Substitutions in a minibinder against a Vibrio PLD domain protein

The binder covers a largely helical surface of a restriction endonuclease PLD domain-containing protein from Vibrio, where nonpolar side chains lie among polar and charged ones.

The target sequence, possibly a single domain of that protein, is: AASVLRCSPLSRALGKKMEIITYTKESNHAQEIIELFSWAERCYLCTSFVDKQSIELLLPTLQAKAENEQFYVTLFSNAESKYTKPWVIKKLNKLPYITHNVVKPGGRRLHSKIYLFVRKDEFVVIIGSANLTANGLMNNEEMSMKQKGIIPSMEFSEIENYFTALER

The starting design, an 80-residue minibinder, is: MSEEDAKKILEKLKGVKVNFKEFMEAIKEAIEEAESMGYEVKKENVAALPLDGEVRVIAIAFNKKDPKKVKLLWRDVKLL

Predicted complex (target, then binder):
């Protein structure tokens, strides 16, 4: 019988550039993101919710990175009070290696969940369902796609333009 | 990691009840795993997260030779 696992030409062209992230006993979004923060020089994140526990989980990694090399994070989150906890805003505003933009709705609510990591001419992006919250990173049933690529490229430019538009 | 340090971590999870001996062992096991791979866990880099029916002990470990290399280790402890 023919194998249903045979790799198609299109599948081979996309190869190891795309991976699916879900939660298991041995894997979760927190593990993936922490490893990418350790690798990256610049990070761009957007998410609806951001809570205290997720920030506390990530800060040791971010601080260690910032103390050892040039490192910068730009974070966008939803300004509505239930989405971004006040503690988070206060804490992140004191950190010189993070810019935290709290996005007010102008007509569309910020609801995307994008984690973009850049080092030199390479990027890795995670797009999916997980907010920057303890539950989103470690507990909830979530699914995301992780994709690697090079800079310059059309896909990087499109993602970068999205983040640039959020600044306005 | 002292018992006092571990108790402070649990106090942040108000209303959570676990066997304290098992909680301490989970911390120890996560730290030992990190050390077996050449990583170090400082006491301030241990946290706990409530899950459904469990508490997840989380250790953030830094590579002793390259502090930019980081690993997340964890153990789950059942609620009483």
């Amino acid at each position: 019988a023919a194998s249903v696992l045979r790799c198609s030409p299109l599948s081979r062209a996309l190869g190891k550039k795309m991976e699916i992230i879900t939660y298991t006993k041995e894997s979760n979004h927190a593990q993936e993101i922490i490893e990418l923060f350790s690798w990256a020089e610049r990070c761009y994140l957007c998410t609806s919710f951001v809570d205290k526990q997720s920030i506390e989980l990530l800060l040791p990694t971010l601080q260690a990175k910032a103390e050892n090399e040039q490192f910068y994070v730009t974070l966008f989150s939803n300004a509505e009070s239930k989405y971004t906890k006040p503690w988070v805003i206060k804490k992140l505003n004191k950190l010189p290696y993070i810019t935290h933009n709290v996005v007010k709705p102008g007509g569309r609510r910020l609801h995307s969940k994008i984690y973009l990591f850049v080092r030199k001419d390479e990027f890795v992006v995670i797009i999916g369902s997980a907010n920057l919250t303890a539950n989103g990173l470690m507990n909830n049933e979530e699914m995301s796609m992780k994709q690697k690529g090079i800079i310059p490229s059309m896909e990087f430019s499109e993602i970068e333009n999205y983040f640039t538009a959020l600044e306005r | 990691m002292s018992e006092e340090d571990a108790k402070k971590i649990l106090e942040k999870l108000k209303g959570v009840k676990v066997n304290f001996k098992e909680f301490m062992e989970a911390i120890k096991e996560a730290i030992e795993e990190a050390e077996s791979m050449g990583y170090e866990v400082k006491k301030e880099n241990v946290a706990a997260l409530p899950l459904d029916g469990e508490v997840r002990v989380i250790a953030i470990a830094f590579n002793k030779k390259d502090p930019k290399k980081v690993k997340l280790l964890w153990r789950d402890v059942k609620l009483l």

The binder presents three strands and their adjoining loops. The first strand lies against target Gln53, Ala134, Met138 and Asn139, the second runs from target Met138 past Leu57 and Pro60 to Ala64, and the third follows the target from Ser38 back to Glu26. All structures and binding effects described here come from computation rather than experiment. Each design makes substitutions in the incumbent, the best binder so far, and is compared with it.

1. Asp52His+Asp76Arg alters a loop aspartate that grazes target Asn139 and a third-strand aspartate with no steady partner. Predicted affinity is about the same, and the starting design remains the incumbent. His52 still only grazes the asparagine, while Arg76 sits near the like charge of target Lys25. Neither aspartate appears to contribute much.

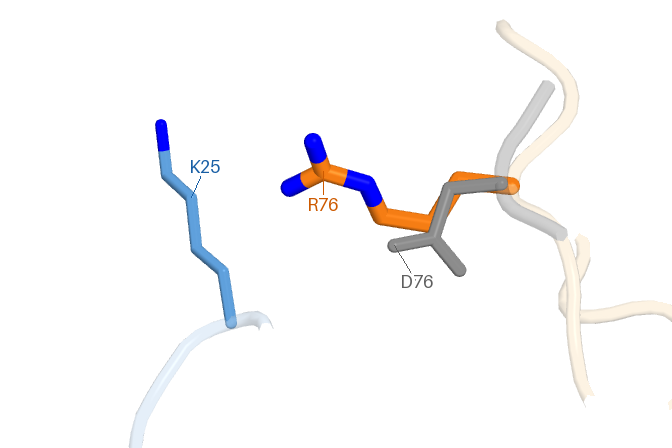
Asp76Arg near target Lys25, with the old side chain gray, the new one orange and the target blue. Here and below, any dashes link polar atoms that lie close in one sampled model; the discussion ignores those that don't recur across predictions.

2. Leu49Thr+Arg56Val replaces a first-strand leucine resting on target Gln53, Ala134 and Met138, and a second-strand arginine that lies against Met138 and hydrogen-bonds to its backbone. The design is predicted to bind more weakly. It cannot be placed reliably on the target, but the shorter side chains may leave the methionine poorly covered.

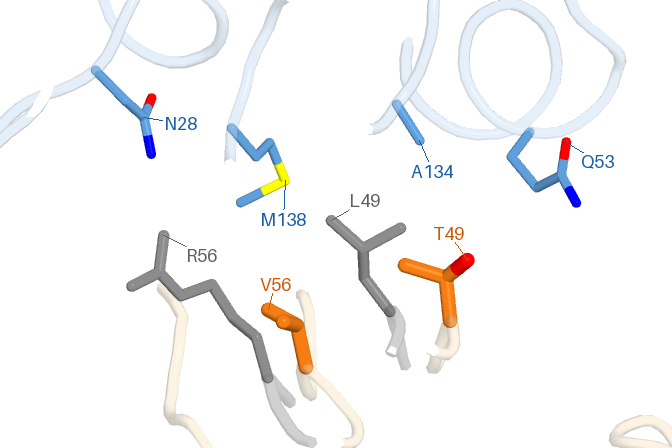
Leu49Thr+Arg56Val with target Asn28, Gln53, Ala134 and Met138.

3. Arg56Lys+Lys68Arg exchanges the arginine on target Met138 and a loop lysine that touches target Glu69 and bonds through its backbone to Ser38. Predicted affinity is far higher, and this becomes the incumbent. Lys56 stays on the methionine without the hydrogen bond, and Arg68 keeps its backbone bond despite nearing target Arg119. Binder Lys71 gains a salt bridge to target Glu35, and binder Trp74 reaches target Ser27 and Asn28, suggesting a better-seated third strand.

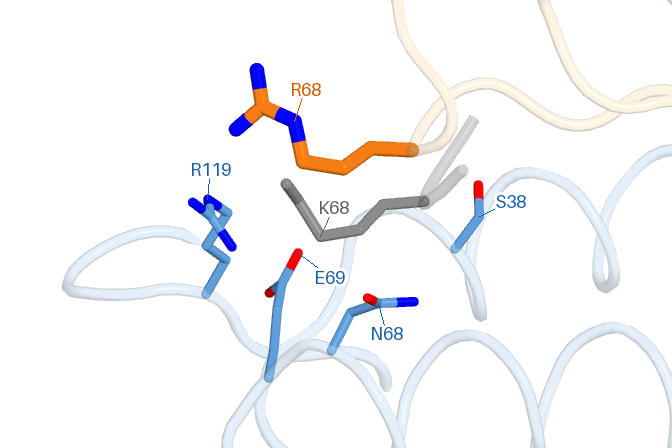
Lys68Arg with target Ser38, Asn68, Glu69 and Arg119.

4. Leu49Gln+Phe62His changes the leucine on target Gln53 and a second-strand phenylalanine on target Ala64. The modelled interaction gets much weaker, and no dependable arrangement of the complex emerges. Both substitutions make a hydrophobic contact polar, so either could raise the cost of shedding water at the interface.

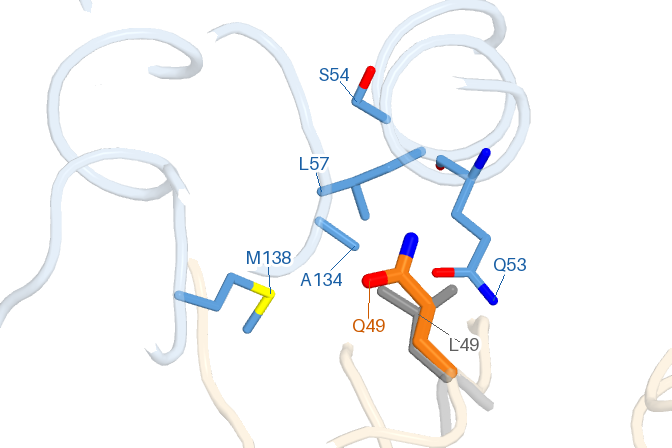
Leu49Gln with target Gln53, Ser54, Leu57, Ala134 and Met138.

5. Asn45Ile+Val70His replaces a loop asparagine that brushes target Pro60 and a third-strand valine lying on target Ile34 and Ser38. This design comes out behind in the prediction. Ile45 settles against the proline, while His70 hydrogen-bonds to target Thr61 and Ser38 but leaves Ile34. The new contacts probably fail to repay the lost hydrophobic packing.

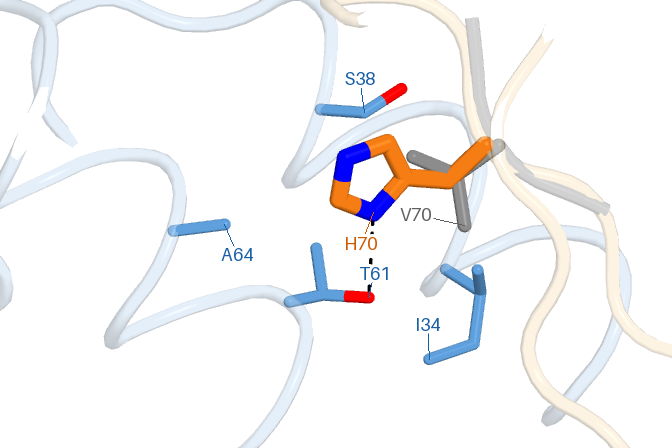
Val70His with target Ile34, Ser38, Thr61 and Ala64.

6. Glu44Ile+Leu51Phe involves a loop glutamate without lasting contact and a first-strand leucine against target Ala134 and Asn139. Predicted affinity is far lower. The binder's position is uncertain, so the new contacts are unknown, though a rigid aromatic ring may not fit where the leucine does.

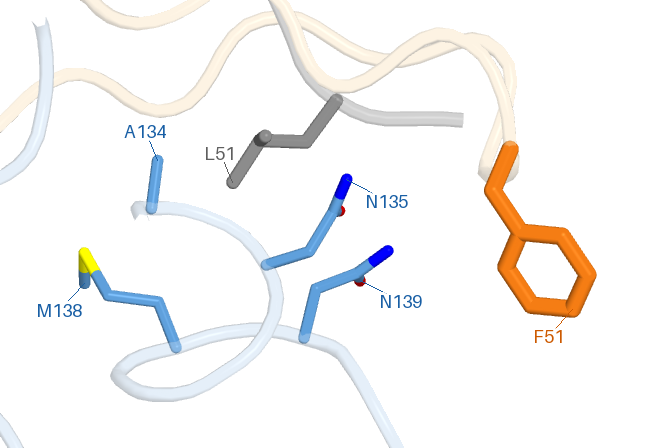
Leu51Phe, laid onto the incumbent's pose, with target Ala134, Asn135, Met138 and Asn139.

7. Ile58Val+Leu72Val shortens a second-strand isoleucine on target Leu57 and Met138 and a third-strand leucine on target Ala30, Gln31 and Ile34. The modelled interaction gets weaker. Val58 no longer reaches the methionine, Val72 misses the alanine, and binder Lys71 loses its salt bridge. Trimming both side chains probably loosens the middle of the interface.

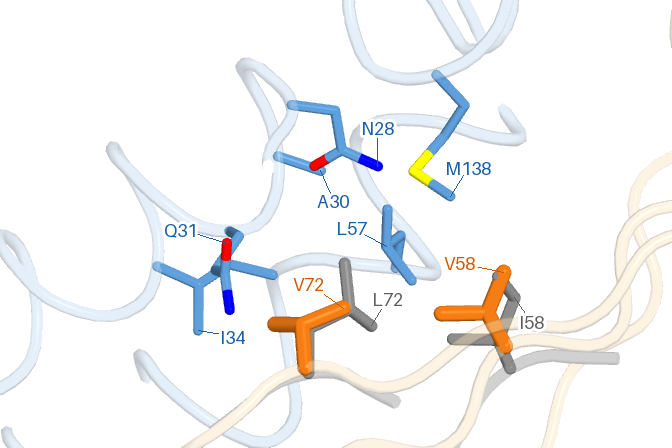
Ile58Val+Leu72Val with target Asn28, Ala30, Gln31, Ile34, Leu57 and Met138.

8. Asn19Ser+Lys56Arg changes a loop asparagine with no steady target contact and the lysine on target Met138. The design comes out far behind in the prediction. Arg56 leaves the methionine to hydrogen-bond with target Tyr23, near the positive charge of target Lys25, and binder Trp74 also loses the methionine. Arginine is the likelier cause, although an effect of Ser19 on the fold cannot be excluded.

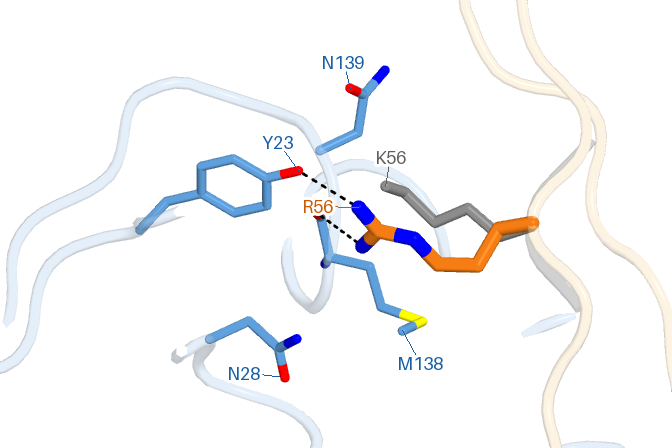
Lys56Arg with target Tyr23, Asn28, Met138 and Asn139.

9. Ile58Val+Ile60Thr alters the isoleucine on target Leu57 and Met138 and its strand neighbour, which only skims target Ile34, Leu57 and Thr61. The design is predicted to bind more tightly and becomes the incumbent. Val58 keeps its partners this time, and Thr60 rests on target Pro60. Binder Lys56 gains target Asn139 and binder Leu72 gains target Leu57, so smaller side chains may let the sheet sit closer. By inference, the loss in design 7 owes more to Leu72Val.

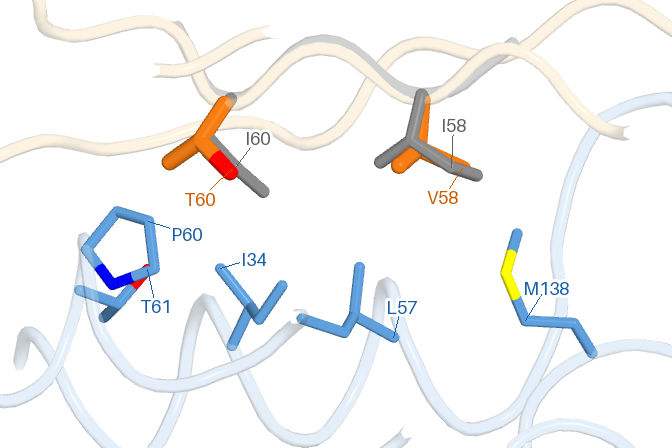
Ile58Val+Ile60Thr with target Ile34, Leu57, Pro60, Thr61 and Met138.

10. Thr60Ser+Phe62His replaces the threonine on target Pro60 and the phenylalanine on target Ala64. Predicted affinity is much lower. Ser60 merely brushes target Thr61, and His62 hardly meets the alanine. This helix seems to need nonpolar cover, consistent with design 4, which also carries His62.

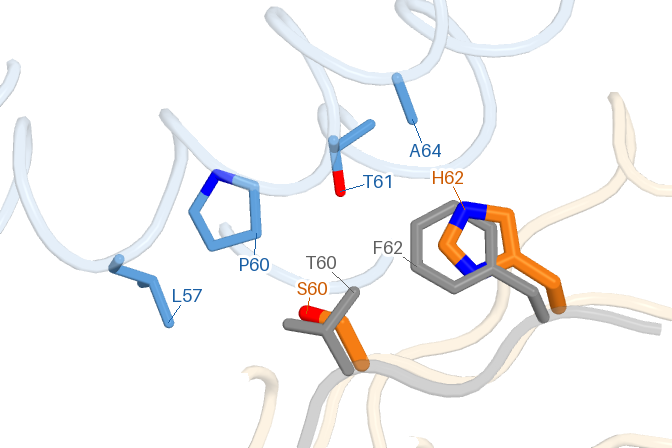
Thr60Ser+Phe62His with target Leu57, Pro60, Thr61 and Ala64.

11. Val70Arg+Leu72Thr changes the valine on target Ile34 and Ser38 and the leucine on target Ala30, Gln31, Ile34 and Leu57. The design is predicted to bind far more weakly, and it has no well-defined placement. A charged and a polar side chain are presumably poor partners for the hydrophobic surface around target Ile34.

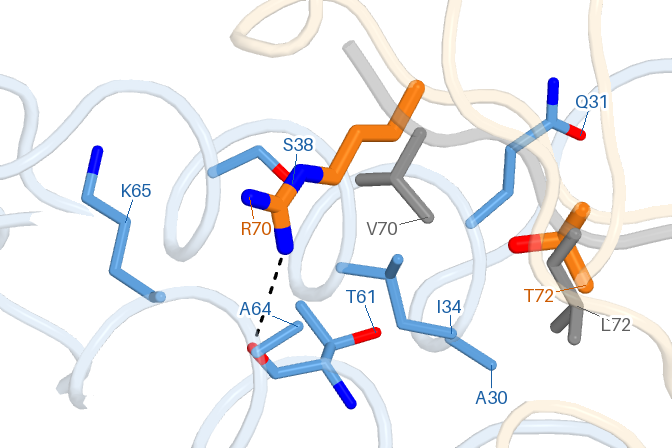
Val70Arg+Leu72Thr with target Ala30, Gln31, Ile34, Ser38, Thr61, Ala64 and Lys65.

12. Leu72Tyr+Trp74Asp replaces the same leucine and a third-strand tryptophan spread over target Glu26, Ser27, Asn28, Gln31 and Met138. In the prediction, this design falls behind. Tyr72 retains the leucine's partners, but Asp74 offers only a hydrogen bond to target Asn28, and binder Val58 slips off target Met138. Losing the broad indole surface is a plausible cause, though the tyrosine may contribute.

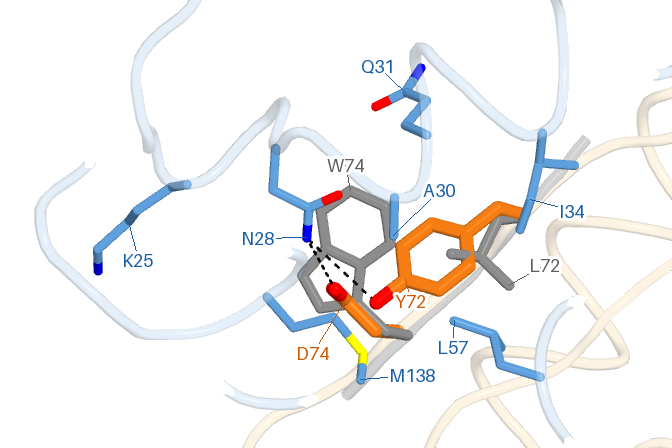
Leu72Tyr+Trp74Asp with target Lys25, Asn28, Ala30, Gln31, Ile34, Leu57 and Met138.

13. Asp52Ser+Arg68Val alters two loop residues, an aspartate now hydrogen-bonded to target Asn139 and an arginine against target Glu69. The modelled interaction gets stronger, giving a new incumbent. Ser52 preserves the hydrogen bond, while Val68 lies against target Lys65, Asn68 and Glu69 and bonds through its backbone to Ser38. Binder Pro67 also reaches target Asn68. A compact, uncharged side chain may help this loop nestle against the end of the helix.

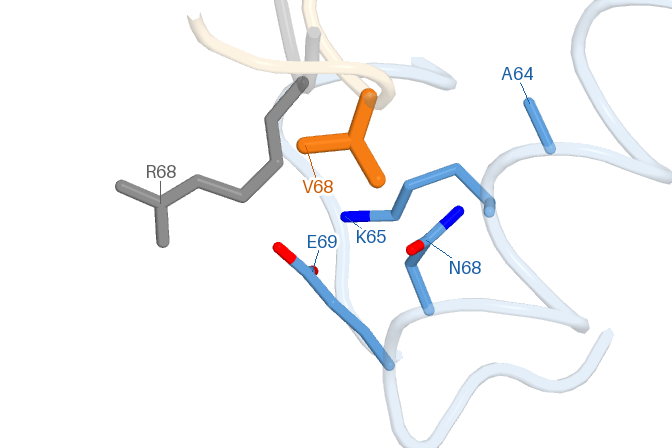
Arg68Val with target Ala64, Lys65, Asn68 and Glu69.

14. Lys69Gln+Leu72Ala changes a loop lysine that grazes target Ser38 and the leucine on target Ala30, Gln31 and Ile34. Predicted affinity is far lower. Gln69 is as marginal as the lysine, whereas Ala72 retains only a faint touch on the isoleucine. The alanine probably leaves a gap against this helix.

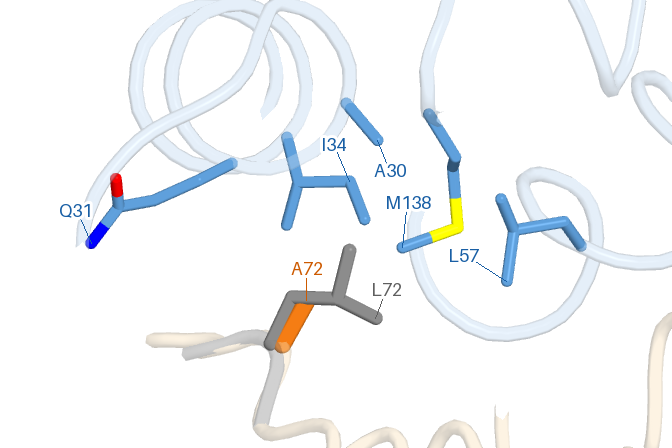
Leu72Ala with target Ala30, Gln31, Ile34, Leu57 and Met138.

15. Val68Lys+Leu72Tyr replaces the valine contacting target Ser38, Lys65, Asn68 and Glu69, along with the leucine on target Ala30, Gln31 and Ile34. The design is predicted to bind much more weakly. Lys68 loses target Ser38 and Lys65. Tyr72 extends to target Leu57 and Met138, but binder Val58 loses the methionine, as in design 12. The larger ring may crowd its neighbours, while the lysine may unsettle the loop.

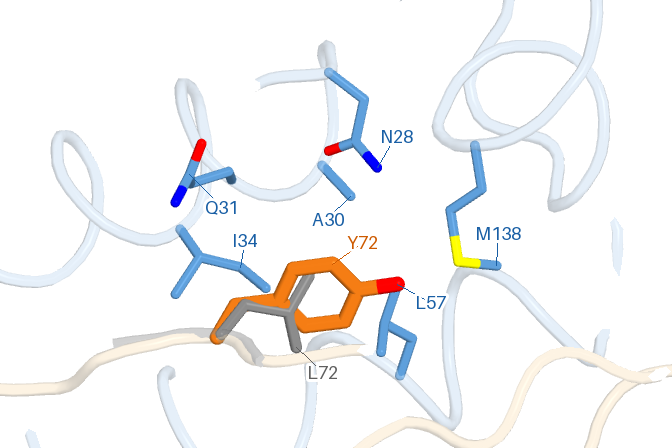
Leu72Tyr with target Asn28, Ala30, Gln31, Ile34, Leu57 and Met138.

16. Glu54Asn+Pro67Lys alters a second-strand glutamate that skims target Asn139 and the loop proline on target Asn68. Predicted affinity is essentially unchanged, so the incumbent stays. Asn54 makes no lasting contact and Lys67 takes over the proline's, suggesting that these peripheral positions tolerate change.

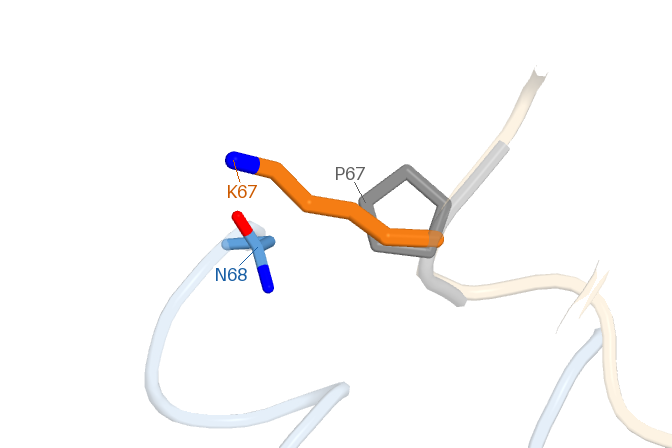
Pro67Lys with target Asn68.

The best overall is design 13, which is predicted to bind far more tightly than the start and has a confidently modelled interface. It differs from the start by Asp52Ser+Arg56Lys+Ile58Val+Ile60Thr+Lys68Val.

Its sequence is: MSEEDAKKILEKLKGVKVNFKEFMEAIKEAIEEAESMGYEVKKENVAALPLSGEVKVVATAFNKKDPVKVKLLWRDVKLL

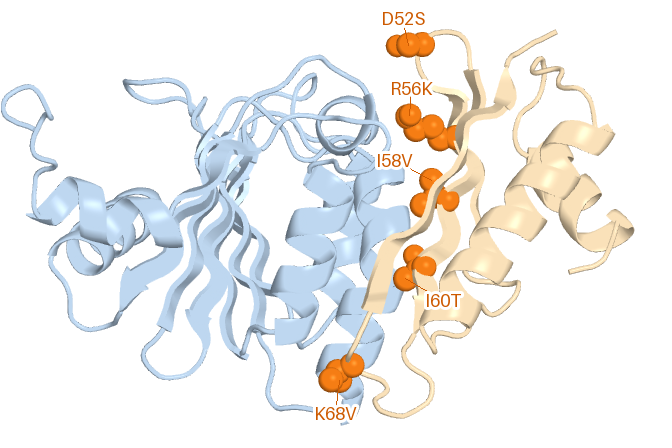
The final complex, with the target pale blue, the binder pale orange and the side chains that differ from the start as orange spheres.

Because the substitutions come in pairs, the preference at any one position is an inference. The predictions favor a hydrophobic third strand on the binder, with Val70 and Leu72 on target Ile34 and the broad ring of Trp74 between target Glu26 and Met138. Leucine at 72 is the best-supported preference, since every design with a smaller, more polar or aromatic residue there comes out behind. The other strands supply further nonpolar cover, with Phe62 on target Pro60, Thr61 and Ala64, Val58 on target Leu57 and Met138, Leu49 on target Gln53, and Leu51 beside target Ala134.

Around this core, the predictions favor lysine over arginine at binder position 56, threonine at 60 in company with Val58, a small hydrogen-bonding residue at 52 for target Asn139, and a compact valine at 68 with its backbone bonded to target Ser38. They disfavor polar or charged replacements at binder positions 49, 62, 70 and 74, and aromatic bulk at 51 or 72, even where the new side chain adds contacts of its own.